# Minibinder variants against a dodecin domain-containing protein

The target is a dodecin domain-containing protein, a small fold in which a helix lies against a β-sheet. The binding site spans an exposed edge of that sheet and the neighbouring helix face.

Target sequence: MSGTVARITHISARSDTSFEDAVKIGVERAASTLRNVSGAWVKEQKVDIVDGRITTWQVVLEITFVLE

Starting minibinder, 94 residues: DSSNLILVVQAASAKPGEEISKEGDNLLRIWIFKEVGDSVEKVAMYNYPNVSKAEIEDKVNDVAKKYGLEAEFPEDWSLDGSDNEAFKKGFYSQ

In silico complex, binder last:
Amino acid sequence: MSGTVARITHISARSDTSFEDAVKIGVERAASTLRNVSGAWVKEQKVDIVDGRITTWQVVLEITFVLE
Amino acid sequence: DSSNLILVVQAASAKPGEEISKEGDNLLRIWIFKEVGDSVEKVAMYNYPNVSKAEIEDKVNDVAKKYGLEAEFPEDWSLDGSDNEAFKKGFYSQ
């Protein structure tokens, strides 16, 4: 039997700047740790608030990659 | 073609506190990143307001094709429809 297997893993990332930066950080971690990363889905996105101001942007990425 | 491109999907319901809508009240953002040494650089970003869940798949496939990627959707994919005020504000402010 043969078939293509996609593996799913999750990576969380935090930024003090923005969701765009948090996503970039998460993608960098995935690419450095896993082979053949080609896609990710932002599964969670939330912020920390202190004194009415956002202090941290957080994402959880669902990483998919295709086994060769 | 030898580029290490990565497509990232972010979506949320436009309505506060609601899950992803089947019928077309979602915000969709797609990033394309390129690996450069030990880092990544943003190549492109696409915003699509007012898309249905089915249209999200279409838009993701269209963008993937443009960059020579094949999108794979996790079985029974879904995004939590968590309210994300900061994402929604950033989506509309530009």

Every structure and binding outcome here is computed, and none comes from measurement.

Binder strand 1 pairs with the target sheet through backbone hydrogen bonds from L7 and V9 to target S38, A40 and V42. Strands 2 and 3 cover the target helix, a long loop meets target W41, and helix 2 rests on target F19. Each variant is compared with the parent sequence, the best design up to that point. All mutations are in the binder.

## The paired strand and its flanks

The first variant is V8L/V40N. Binder V8, on strand 1, sits against target V23 and A40, while binder V40, on strand 3, touches target V27 and E28. The short version: likely much worse binding. No reliable pose is predicted. Leucine may crowd the strand junction, or asparagine may weaken a nonpolar contact, but the two effects cannot be separated.

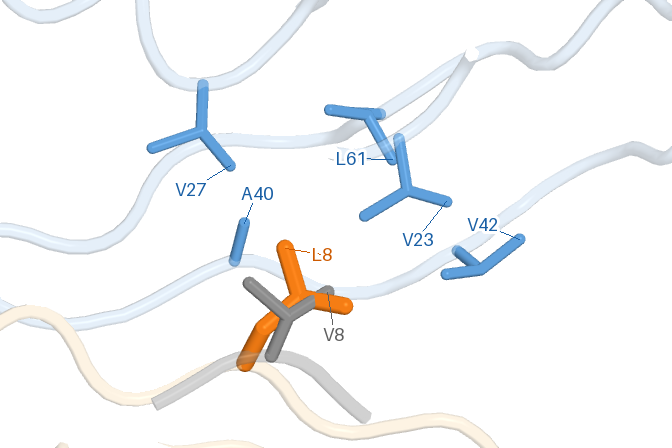
V8L near target V23, V27, A40 and V42, with the old side chain gray, the new one orange and target residues blue. Here and below, any dashes link polar atoms that lie close in one sampled model; some don't hold up in repeat predictions, and the text doesn't count them.

V8M changes only the valine facing target V23 and A40. Per the model, binding moves sharply downward from the parent sequence, and the binder has no dependable placement. The space probably suits a short, β-branched side chain better than a long, flexible one.

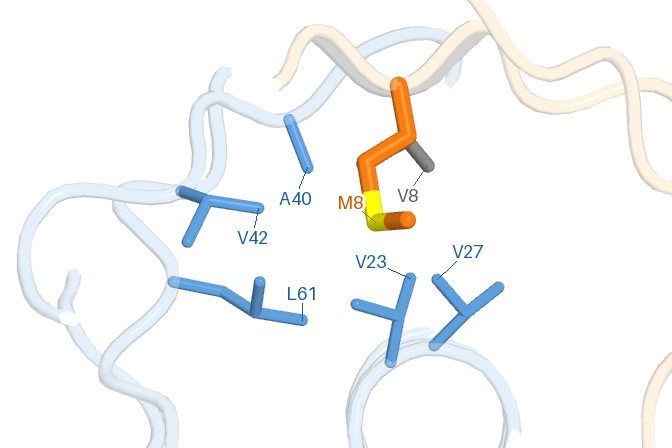
V8M overlaid on the parent pose, near target V23, V27, A40 and V42.

P74K replaces a loop proline that lies against target W41. Introduce it and what you get is a steep decline in predicted binding, with no well-defined complex. Proline likely both stiffens the loop and offers a ring to the tryptophan, and lysine does neither.

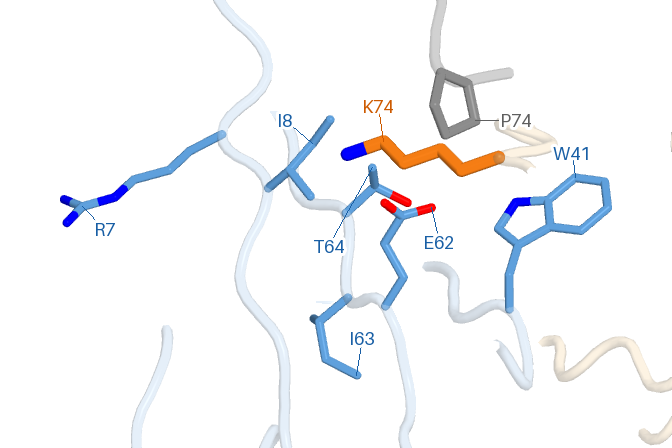
P74K overlaid on the parent pose, near target W41, E62 and T64.

I6N alters a strand 1 residue that touches target V27, V37 and S38. In the prediction, it appears to compromise binding severely, leaving the pose uncertain. A polar amide is probably a poor partner for the two valines.

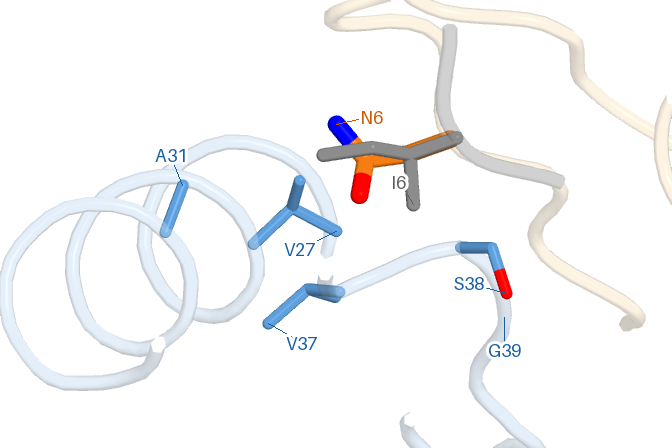
I6N overlaid on the parent pose, near target V27, V37 and S38.

## Along the target helix

S39K replaces a strand 3 serine that hydrogen-bonds to target E28. After this mutation, the binder is expected to show a gain in affinity over the parent sequence. The lysine rests against target E28, and the hydrogen bond is gone. The charges are complementary, but no salt bridge appears, so serine may simply be a poorer fit at this strand position. S39K is carried forward.

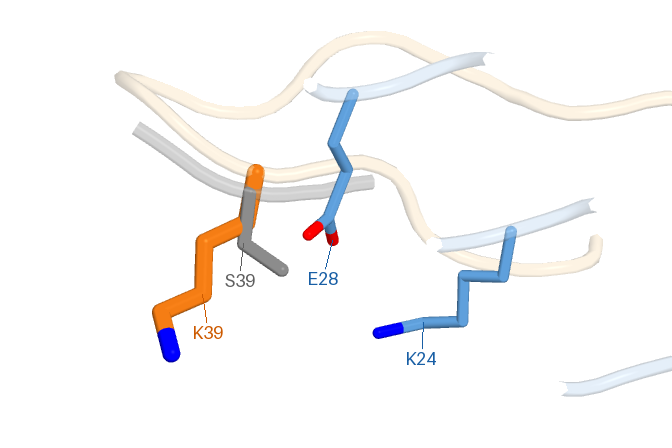
S39K beside target K24 and E28.

V40Y changes the next residue, which now touches target K24 and E28 and makes a backbone hydrogen bond to the latter. In short, binding is likely worse. Tyrosine keeps that bond and contacts target V27, E28 and A31. Binder E35 loses its contact with target A31, while binder S78 gains a backbone hydrogen bond to target K43. The bulky ring may disturb how the sheet sits on the helix.

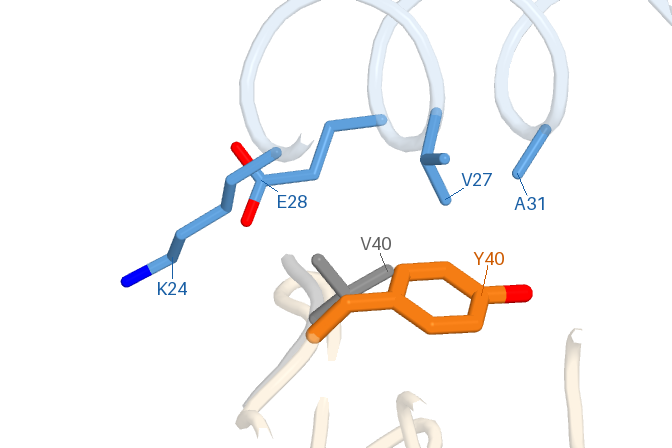
V40Y beside target K24, V27, E28 and A31.

V8E/E55D changes the valine against target V23 and A40, along with a helix 1 glutamate that has no consistent target contact. Modelled binding moves far downward, and no trustworthy pose emerges. Burying a charge at position 8 is the likelier cause, given its sensitivity to methionine, although E55D is not tested alone.

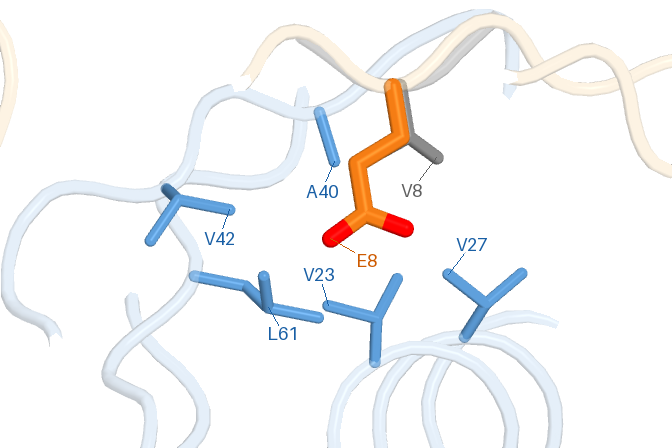
V8E overlaid on the parent pose, near target V23, V27, A40 and V42.

E35I replaces a strand 2 glutamate that touches target A31. Make this swap and you get no real shift in predicted binding. Isoleucine touches the same alanine, suggesting that this contact does not depend on a negative charge. The parent sequence keeps E35.

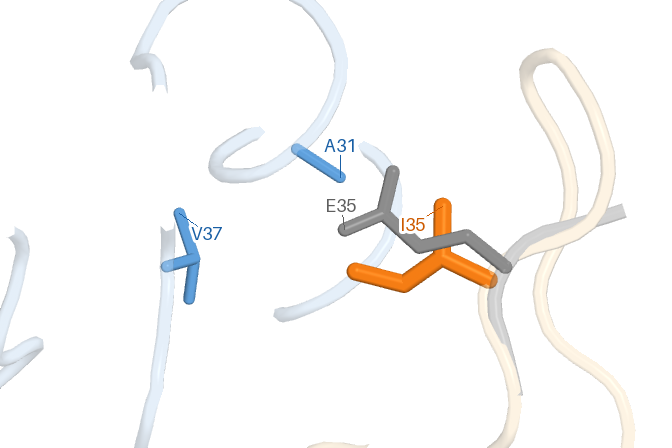
E35I beside target A31 and V37.

## The long loop and helix 2

D80E lengthens a loop residue that only grazes target K43 and E44. Per the calculation, it appears to be neutral. Glutamate stays just as peripheral, which probably explains why the extra methylene matters little. It is not retained.

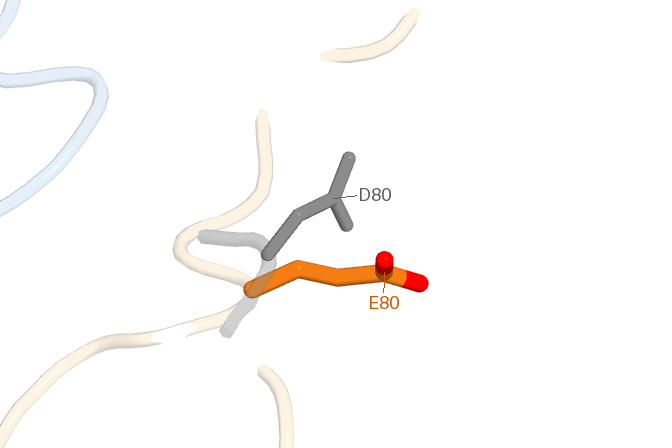
D80E, with no target residue near enough to be drawn.

L79Y/G81K alters the loop on either side of that position. Binder L79 lies against target K43 and Q45, and G81 brushes target K46. After both mutations, the binder is expected to roughly match the parent sequence in affinity. Neither new residue holds a steady target contact, and binder D83 leaves target K46. A new salt bridge from binder D76 to target K43 may offset those losses. The pair is set aside.

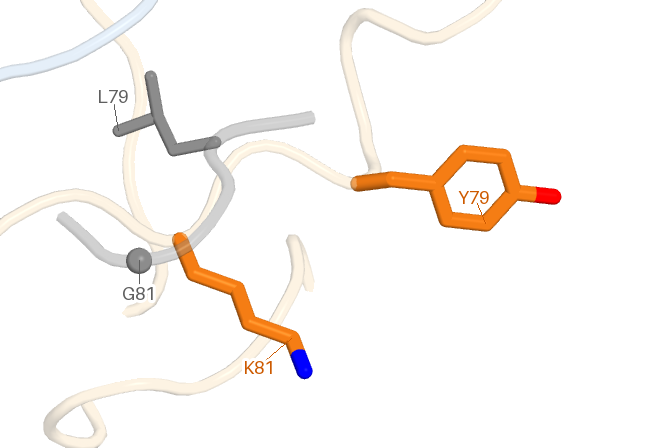
L79Y/G81K with the old binder overlaid on the new pose and no target residue near enough to be drawn.

G90D adds a side chain in helix 2, where glycine has no lasting contact with the target. The short version: likely better binding. Aspartate reaches target F19, although binder D83 loses its contact with target K46. The added contact may help, as may removing a flexible glycine from a helix. G90D joins S39K in the parent sequence.

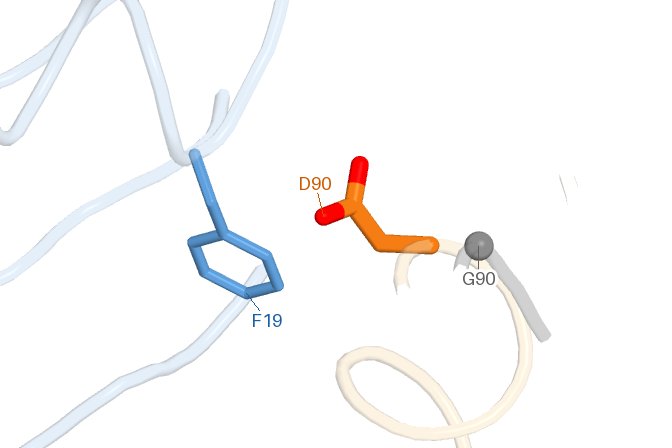
G90D beside target F19.

## The sheet face and surrounding rim

I6H returns to the strand 1 isoleucine, now nestled against target V27, V37 and G39. Per the model, binding moves steeply downward, with no settled pose. Together with I6N, this suggests that the patch needs an aliphatic side chain and tolerates polar ones poorly.

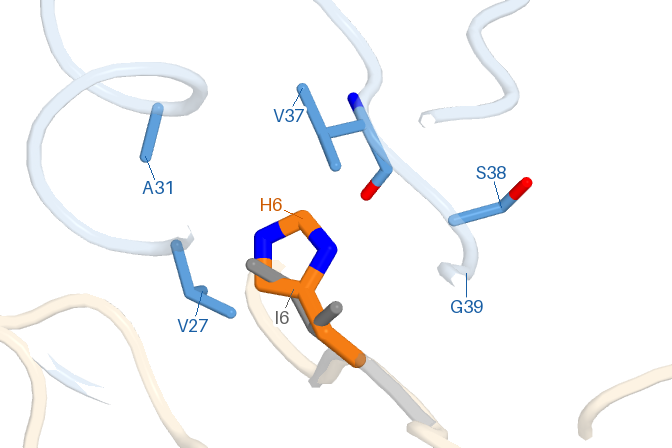
I6H overlaid on the parent pose, near target V27, V37 and G39.

E35R/W77I changes the glutamate on target A31 and a loop tryptophan on target W41. Introduce the pair and what you get is an improvement in predicted binding. Both new residues keep those partners, and the loop gains backbone hydrogen bonds, from binder S78 and D80 to target K43 and from G81 to target Q45. Packing is lost between binder P74 and target E62, and between binder S82 and target Q45. The smaller isoleucine may let the loop settle along the target strand, but neither mutation is isolated, so the credit stays with the pair. Both are carried forward.

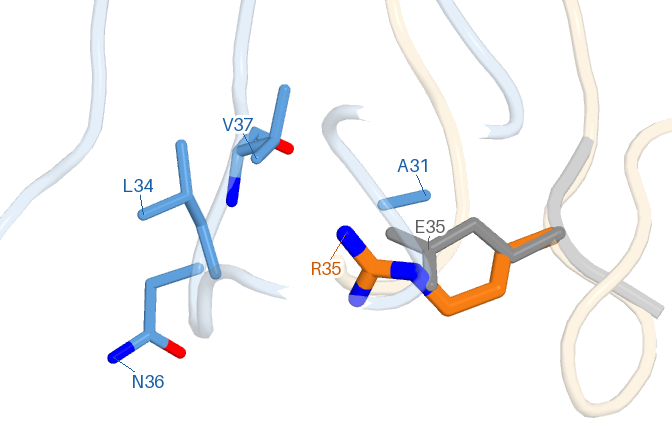
E35R beside target A31, L34, N36 and V37.

D90M replaces the aspartate resting on target F19. In the model, it appears to compromise binding. Methionine still touches the ring, but binder V8 loses contact with target V23, and binder G81 and S82 lose their hydrogen bonds to target Q45. The longer side chain may nudge the binder out of position, even though its chemistry suits an aromatic neighbour.

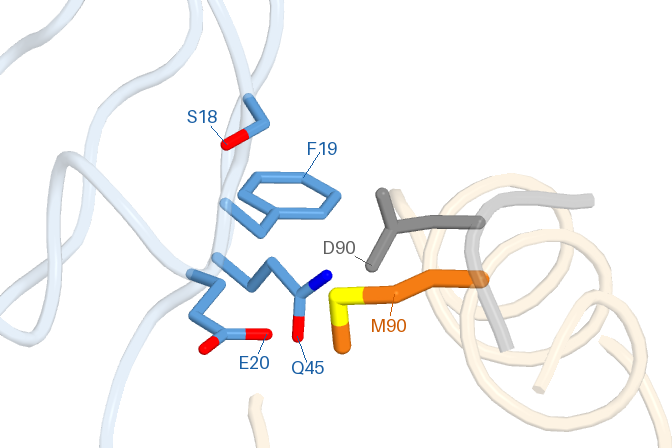
D90M beside target S18, F19, E20 and Q45.

K39I replaces the lysine lying against target E28. After this mutation, computed affinity is about level with the parent sequence. Isoleucine only skims the glutamate, so neither positive charge nor close contact seems essential, and the contacts leave the earlier gain over serine unexplained. K39 stays.

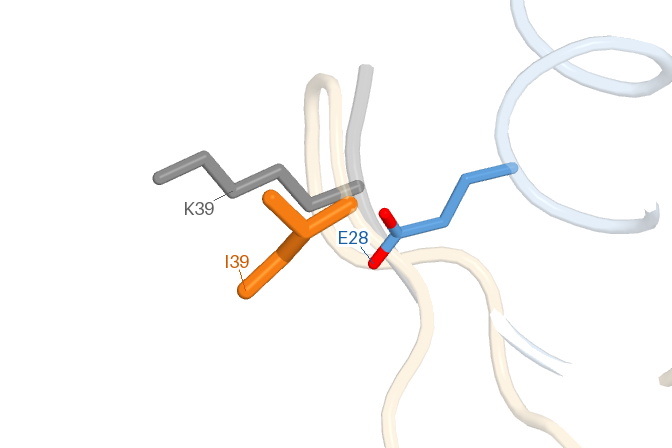
K39I beside target E28.

S82T adds a methyl group to a loop serine that hydrogen-bonds to target Q45. In brief, binding is likely worse. Threonine touches the glutamine without that bond. Hydrogen bonds from binder D80, G81 and D83 to target K43, Q45 and V47, respectively, also disappear. The branched side chain probably distorts a closely fitted loop.

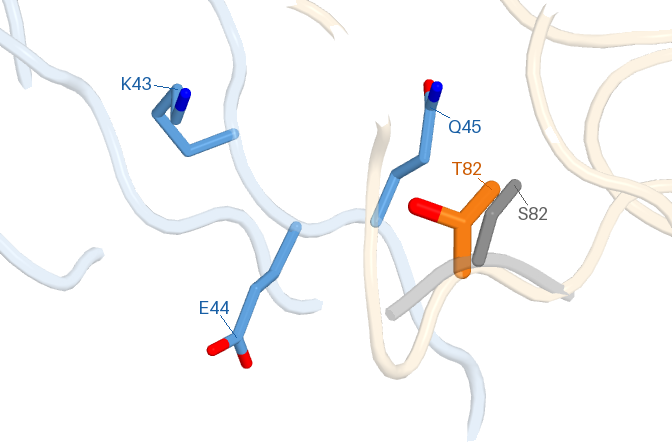
S82T beside target K43, E44 and Q45.

V40R/A86W changes two separate patches. Binder V40 touches target K24, V27 and E28, with a backbone hydrogen bond to the glutamate, while A86 in helix 2 sits against target F19 and V47. Predicted binding moves far downward, and no reliable complex is obtained. Either large side chain could overfill its site, and the variant cannot show which matters more.

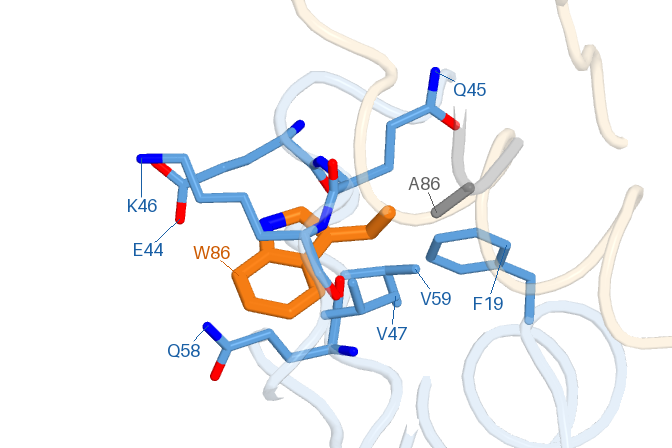
A86W overlaid on the parent pose, near target F19, Q45 and V47.

## The whole interface

The best design carries E35R/S39K/W77I/G90D and is predicted to bind far better than the start.

Final sequence: DSSNLILVVQAASAKPGEEISKEGDNLLRIWIFKRVGDKVEKVAMYNYPNVSKAEIEDKVNDVAKKYGLEAEFPEDISLDGSDNEAFKKDFYSQ

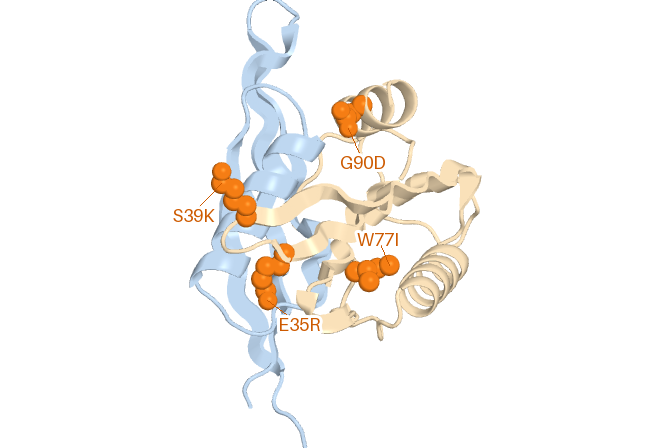
The final complex, with the target pale blue, the binder pale orange and side chains that differ from the start as orange spheres.

The predictions favor a binder that extends the target sheet through the backbone of L7 and V9 and faces the target helix with branched aliphatic residues at I6, V8 and V40. Binder W31 and F33 also cover that helix, and K42 forms a salt bridge with target E20, although these three are never varied.

Around target W41, the favored loop keeps P74 and carries I77, whose benefit is seen only together with R35. A small hydrogen-bonding serine at 82 appears to support the loop's pairing with target K43 and Q45. Beside target F19, aspartate at 90 is preferred to glycine or methionine. Binder positions 35, 39 and 80 look more tolerant, with lysine or isoleucine serving at 39.

The predictions argue against polar residues at binder position 6, longer side chains at 8, a bulky ring at 40, lysine at 74 and branching at 82. Charge at 8 or 40 and bulk at 86 are also suspect, though that evidence comes only from paired mutations.